# Minibinder mutations against a tRNA-specific adenosine deaminase

The target is the tRNA-specific adenosine deaminase from Omnitrophica bacterium.

Target sequence: MGLVKKEEYFMRKALGLAQRALDEEEVPVGCVIVYKEKVIAQAYNQVERLKDCTAHAEMIALTQAESFLQSKWLKNCSVYVTIEPCLMCAVAISLCRVKEVIFGASQPKVGGFGSLVDINTLKISPRIRIKSGILEDDCRFLIQNFFKERRRK

Starting binder: DDDDDDEDKKDRKRLEIIKFVKAWGELDNEMMDIIGDDDDDDEDYDEEAAERYYEILEEAFEVRDDPSLDVKELKKAFKKILKEIKELLQ

This is the structural model for those sequences.
């Protein structure tokens, strides 16, 4: 299986989790964390369910991965997330010293890996490799459809 | 006129594909437990189950990429594929 297909496989796992968030009336964001080509964390947005404004898919997934590895450091992990992490999550990912972040669709207003800001330019942690556009159209469709439906209400 | 109908059909198909991806992802977790890791010395790897599973996934890709299927046909085909995966999990 080629390199692009591996990235698409992991992003599809995240996309399915984003759909699960949508089914629970959450902002449809899904996140998986990969270590040695194995998924070690799978999470989706739970802000409304937990009544916690910080309960983003990325935040929950980071905790799962830290528990799995028994480490606060995620140095050899890749974070796959359907939507560009917001600034809060981008800083959290950086503090865990994640190797790389792969995301689908950009988040223009609040994205911390190239839209609002690229946190790598803030030099608060070692540089994180950033890759975008994996299953971008599907990821963008899901988030846009969610907000479009809520505006009709 | 006709462009609006085509885009609406495209959106409905995309939604069905993403719903399949959700259901597949849950079953894929279970399938990975059964198949195991492909380590050099790992005898827990079930190659026969892996080959059958990946054949089913190739069918899923063909269904996803078939422009001739309408939304109803797509739902039916995905339901069949999910059933095939569930049968492997038995």
């Amino acid at each position: 299986m080629g390199l692009v297909k591996k990235e698409e496989y992991f992003m599809r796992k995240a996309l399915g989790l984003a759909q699960r968030a949508l089914d629970e009336e959450e902002v449809p964001v899904g996140c998986v964390i990969v270590y040695k080509e194995k998924v070690i964390a799978q999470a989706y947005n739970q802000v409304e369910r937990l009544k916690d404004c910080t309960a983003h898919a990325e935040m929950i997934a980071l905790t799962q991965a830290e528990s799995f590895l028994q480490s606060k450091w995620l140095k050899n992990c890749s974070v796959y997330v359907t939507i560009e992490p917001c600034l809060m999550c981008a800083v959290a990912i950086s503090l865990c010293r994640v190797k790389e972040v792969i995301f689908g669709a950009s988040q223009p207003k609040v994205g911390g890996f190239g839209s609002l800001v690229d946190i790598n330019t803030l030099k608060i942690s070692p540089r994180i490799r950033i890759k975008s556009g994996i299953l971008e159209d599907d990821c963008r469709f899901l988030i846009q459809n969610f907000f479009k439906e809520r505006r009709r209400k | 006129d006709d462009d609006d109908d085509d885009e609406d059909k495209k959106d409905r198909k995309r939604l069905e594909i993403i719903k399949f991806v959700k259901a597949w992802g849950e079953l894929d977790n279970e399938m990975m437990d059964i198949i195991g890791d492909d380590d050099d010395d790992d005898e827990d790897y079930d190659e026969e189950a892996a080959e059958r599973y990946y054949e089913i996934l190739e069918e899923a890709f063909e269904v996803r990429d078939d422009p001739s299927l309408d939304v109803k046909e797509l739902k039916k085909a995905f339901k069949k594929i999910l059933k095939e995966i569930k049968e492997l999990l038995q």

Every structure and outcome here reflects a computed prediction of the interface, and none is a laboratory measurement.

## Helix 1 opposite target F141 and R12

Step 1 introduces D11A into the starting binder, and the variant ranks far worse. Binder D11, on helix 1, rests against the ring of target F141. With alanine there, the prediction no longer places the binder reliably, so there are no new contacts to compare. Alanine removes a carboxylate and shortens the side chain, but the single contact with F141 does not readily explain so large a drop. The starting binder remains the working design.

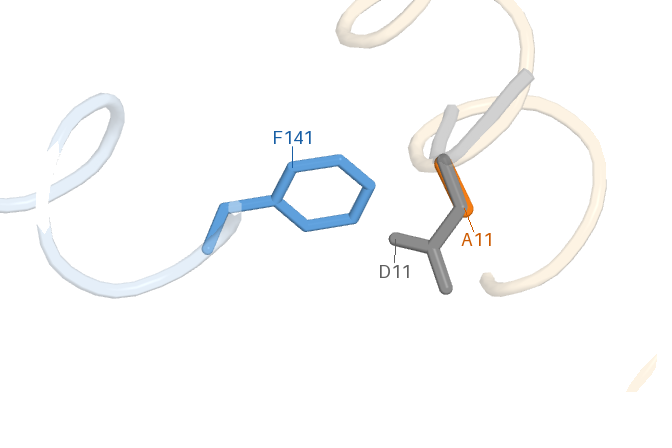
D11A beside target F141, with the old side chain in gray, the new one in orange and target residues in blue. These views use one predicted model apiece and draw its polar contacts as dashes; the description keeps to bonds found in a majority of the models.

Step 2 combines V21Y with D65N and ranks far better. Binder V21, on helix 1, touches only target R12, whereas the tyrosine reaches both R12 and target L15. An aromatic ring suits this spot, since it can lie along an arginine side chain and cover a leucine as well. Binder position 65, on helix 2, has no consistent target contact as either aspartate or asparagine.

The surroundings also adjust. Binder R64 is no longer close to the like-charged target R12 and forms a salt bridge with target D138, while binder I18 gives up its contact with target L15. The tyrosine is the likelier source of the gain, although this step does not separate the two mutations. Both enter the working design.

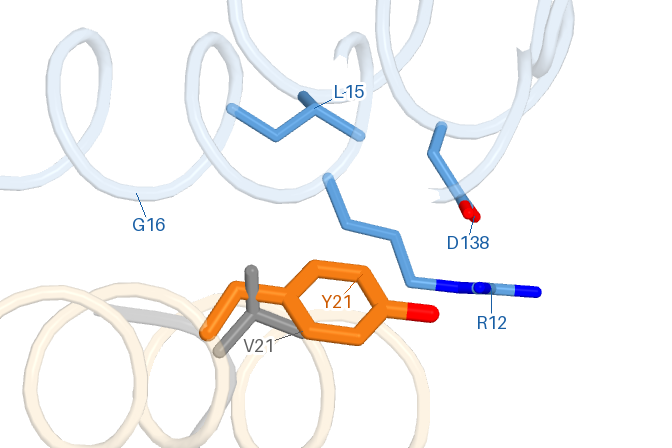
V21Y with target R12, L15, G16 and D138.

Step 3 pairs R14K with Y21M, and the result ranks far worse than the working design. Binder R14, on helix 1, lies against target D137, D138 and F141 and forms a salt bridge with D138. Lysine keeps only the F141 contact. It carries the same charge but lacks the broad guanidinium group that pairs so well with carboxylates.

Methionine at binder position 21 still reaches target R12 and L15, though with a flexible chain in place of a flat ring, and binder R64 again sits close to target R12. Any of these changes could contribute to the loss, and neither mutation is kept.

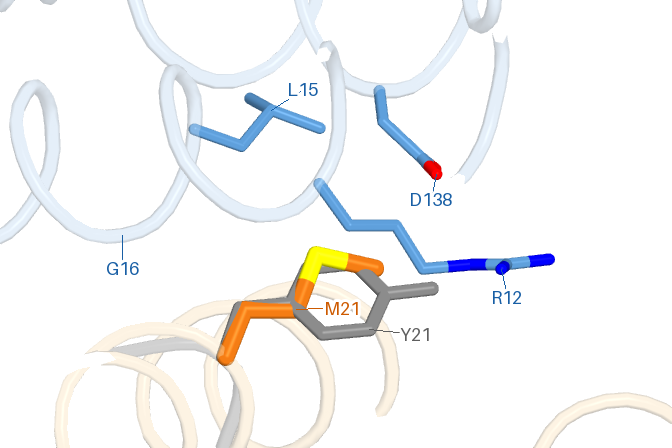
Y21M with target R12, L15, G16 and D138.

## Helix 1 opposite target Y9, K13 and R12

Step 4 makes D28M and D37Y together, and this variant ranks far worse. Binder D28, on helix 1, packs against target Y9, hydrogen-bonds to it and forms a salt bridge with target K13. Binder D37, in a loop, forms a salt bridge with target K38. Both replacements remove a negative charge that faces a lysine, and the variant has no dependable binding position. The loss cannot be assigned to either site alone, and both aspartates stay.

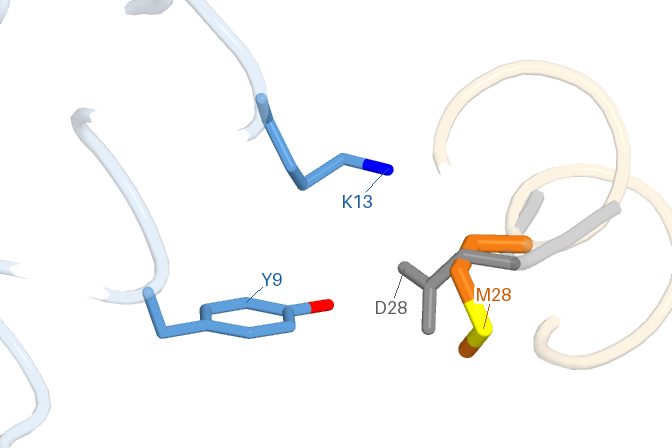
D28M, laid onto the earlier design's pose, with target Y9 and K13.

In step 5, D28Y alone ranks far worse. The prediction again fails to settle on a placement for the binder. Tyrosine can form hydrogen bonds, but it is much bulkier than aspartate and has no charge to offer target K13. Together with step 4, this suggests that the site needs a compact, acidic side chain able to engage target Y9 and K13 at once. The working design keeps D28.

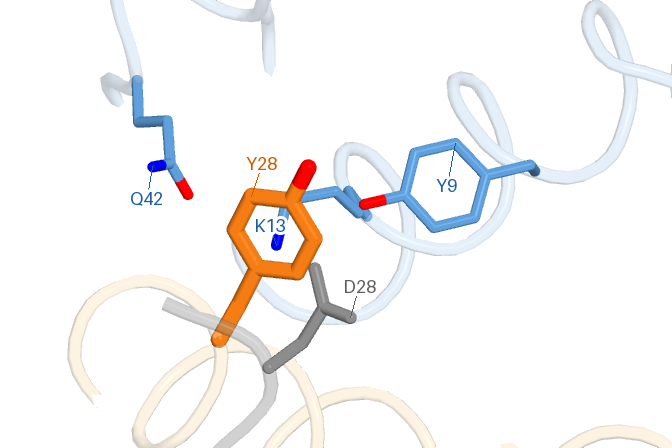
D28Y, laid onto the earlier design's pose, with target Y9, K13 and Q42.

Step 6 tests Y21N, which ranks far worse. Binder Y21 spans target R12 and L15, and with asparagine in its place the complex has no trustworthy arrangement. A short, polar amide probably cannot cover the leucine and the aliphatic part of the arginine as the ring does. Because this mutation stands alone, it shows that the working design depends on position 21, and it supports the tyrosine as the main contributor in step 2. Y21 is retained.

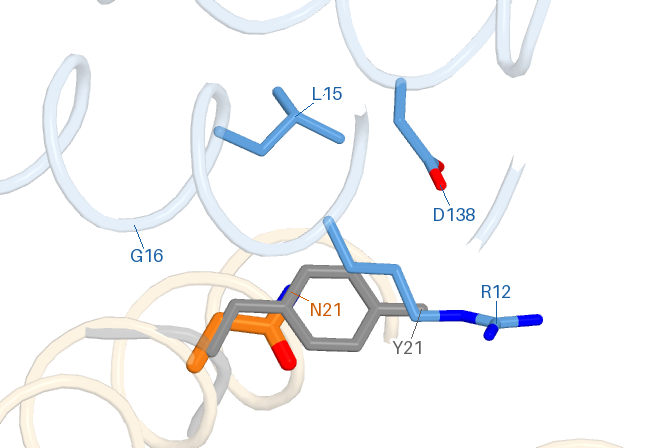
Y21N, laid onto the earlier design's pose, with target R12, L15, G16 and D138.

## Helix 2 and its neighbors on helix 1

Step 7 introduces R64V, and the design ranks better. Binder R64, on helix 2, forms a salt bridge with target D138, while valine makes no persistent contact with the target. At the same time, binder Y21 gains a hydrogen bond to target R12.

One reading is that the arginine is a mixed asset. It can pair with D138, but it lies near target R12 in the starting design and in step 3, and removing its charge may let R12 settle against the tyrosine. A salt bridge can evidently be given up to advantage when its neighbors benefit. R64V joins the working design.

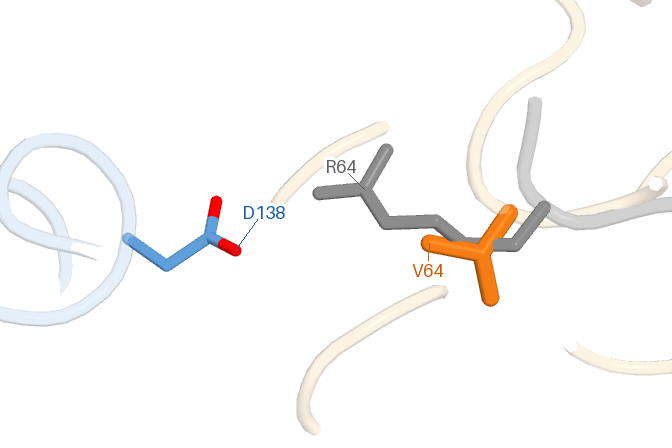
R64V with target D138.

Step 8 combines D11A with F61D and ranks about the same. Binder A11 touches target F141, as the aspartate does. The large drop of step 1 does not recur, so D11 is not essential in this background. Binder F61, on helix 2, packs against target V4 and R12. Aspartate gives up that packing for a salt bridge with R12, and it also comes close to the like-charged target E8. These gains and losses may roughly cancel. The working design is unchanged.

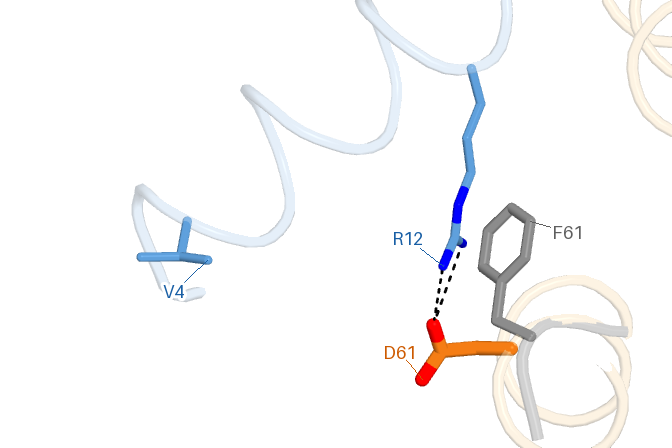
F61D with target V4 and R12.

With Y21F and F61L, step 9 ranks far worse. Phenylalanine at binder position 21 preserves the packing on target R12 and L15, but it has no hydroxyl and the hydrogen bond to R12 disappears. Leucine at binder position 61 keeps target V4 and loses R12. A new contact between binder K19 and target Q19 does not make up the difference.

Both mutations take an interaction away from target R12, which is a plausible cause, though their shares are unknown. Unlike the aspartate of step 8, leucine offers that arginine nothing in exchange for the ring. Neither mutation is carried forward.

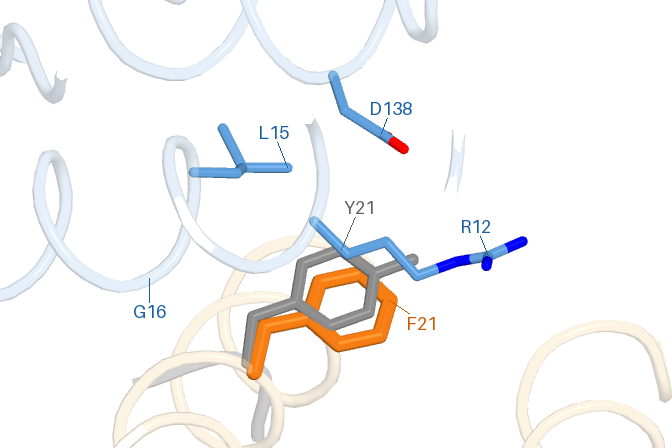
Y21F with target R12, L15, G16 and D138.

Step 10 makes W24G, and the variant ranks far worse. Binder W24, on helix 1, lies across target Y9, R12 and K13, where its indole can cover an aromatic ring and the aliphatic stems of two basic residues. Glycine holds none of these contacts, and binder Y21 also loses its hydrogen bond to target R12.

On helix 2, binder E58 gains a salt bridge with target K5 and binder F61 packs against the same lysine, but these do not compensate. The lost surface is the likely cause, and glycine's poor helix propensity may add to it. The tryptophan stays.

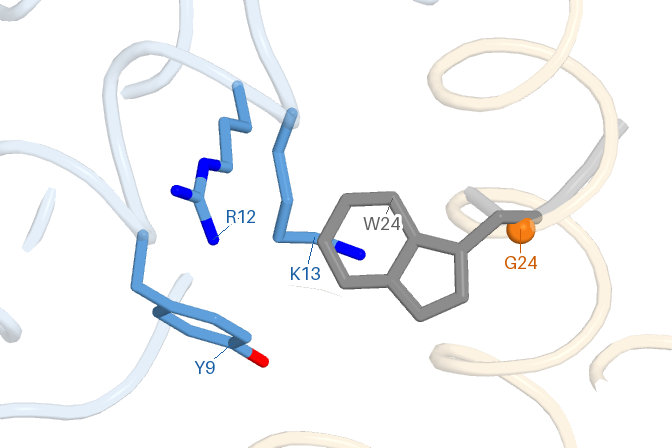
W24G with target Y9, R12 and K13.

## The flanks of helix 1, helix 2 and helix 3

Step 11 tests D33V, which ranks about level with the working design. Binder position 33 lies on helix 1 and makes no lasting contact with the target as either residue. Exchanging an acid for a hydrophobic side chain appears to matter little where neither has a target partner. The mutation is not adopted.

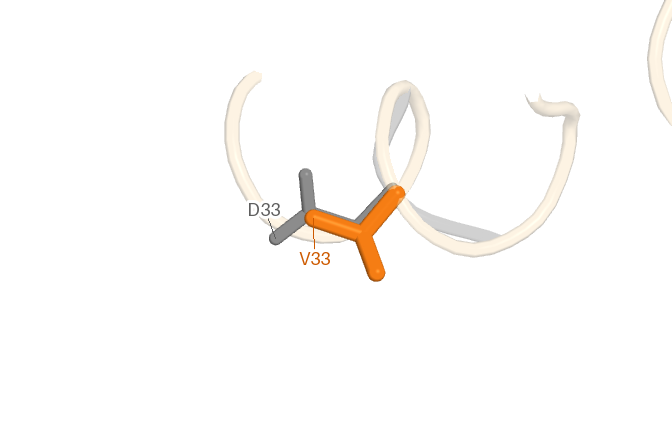
D33V, with no target residue close enough to be drawn.

K86R, in step 12, leaves the ranking essentially unchanged. Binder position 86 is on helix 3, and neither lysine nor arginine engages the target from there. The exchange also conserves charge, so little effect is expected. The working design keeps K86.

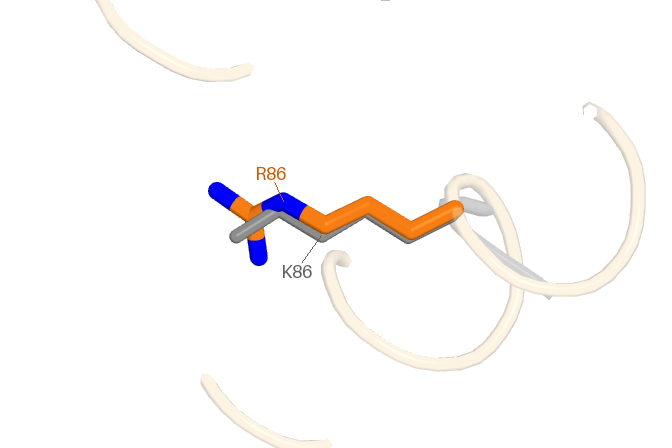
K86R, with no target residue close enough to be drawn.

Step 13 pairs D11A with D46N and ranks about the same. Binder A11 again maintains the contact with target F141, and binder position 46, in a loop, has no regular target partner before or after. Alanine at position 11 is thus tolerated in two variants of the current working design. The contacts do not explain the contrast with step 1, although the improved interface may be better able to absorb a small change. Neither mutation is kept.

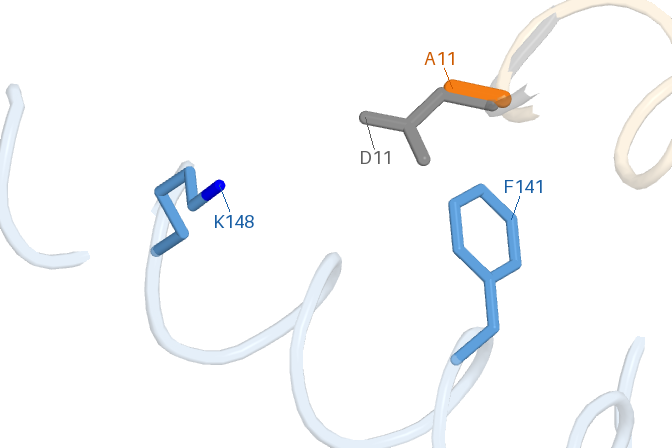
D11A with target F141 and K148.

Step 14 introduces E84K, and the variant ranks neither clearly better nor clearly worse. The mutation reverses a charge on binder helix 3, but neither side chain holds a contact with the target. This position seems too remote from the interface for its charge to matter, and E84 remains.

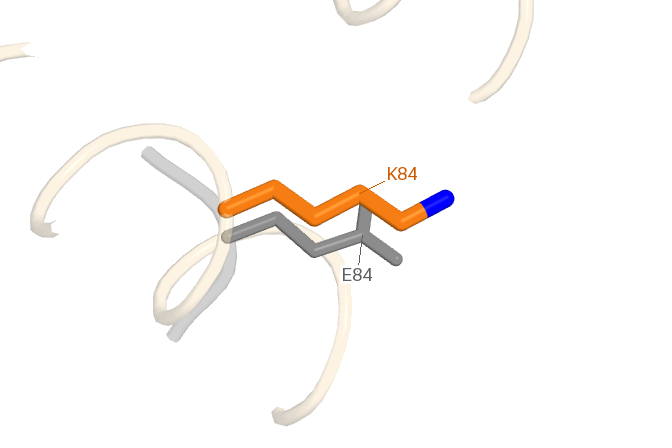
E84K, with no target residue close enough to be drawn.

In step 15, D5T with F61D ranks on a par with the working design. Binder position 5, early in helix 1, makes no consistent target contact as aspartate or threonine. Binder D61 once more replaces the ring's packing on target V4 and R12 with a salt bridge to R12, this time without the close approach to target E8. The agreement with step 8 suggests that either a ring or an acid can serve here. These mutations are not carried forward.

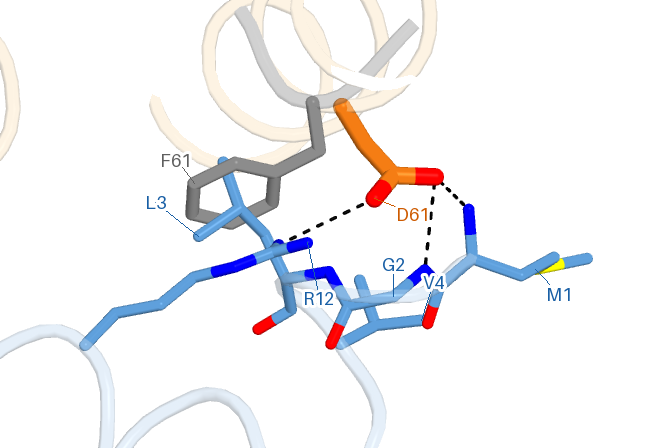
F61D with target M1, G2, L3, V4 and R12.

## The complete interface

The best design is the one from step 7, carrying V21Y, R64V and D65N. It ranks far better than the start, and its interface is predicted with confidence.

Final binder: DDDDDDEDKKDRKRLEIIKFYKAWGELDNEMMDIIGDDDDDDEDYDEEAAERYYEILEEAFEVVNDPSLDVKELKKAFKKILKEIKELLQ

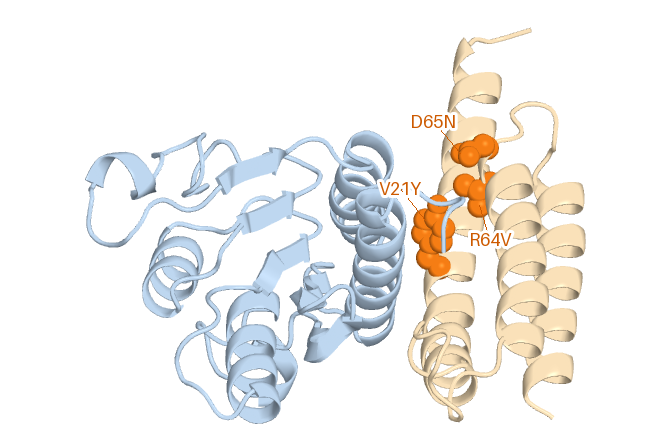
The final complex, with the target in pale blue, the binder in pale orange and the side chains that differ from the start as orange spheres.

The predictions favor an interface carried by binder helix 1 and centered on target Y9, R12, K13 and L15. Binder position 21 does best with tyrosine, which covers target R12 and L15 and hydrogen-bonds to R12. Position 24 calls for a large side chain such as tryptophan across target Y9, R12 and K13, and position 28 for an aspartate that engages Y9 and K13. Arginine at position 14 pairs with target D137 and D138 in the final design, although its replacement is tested only alongside another mutation.

Binder L15 on target F141, I18 on target Q19, D138 and L142, K22 pairing with target D23, and the hydrogen bonds of G25 and N29 to target K13 support this core, but none is varied. On helix 2, position 61 accepts phenylalanine or aspartate facing target R12, and position 64 does better with neutral valine than with arginine. Position 11 tolerates alanine only in the improved design.

The predictions argue against a small polar residue at binder position 21, glycine at 24, a bulky neutral residue at 28, and combinations that strip interactions from target R12. Surface mutations that never reach the target, such as those at binder positions 33, 84 and 86, bring no predicted gain on their own.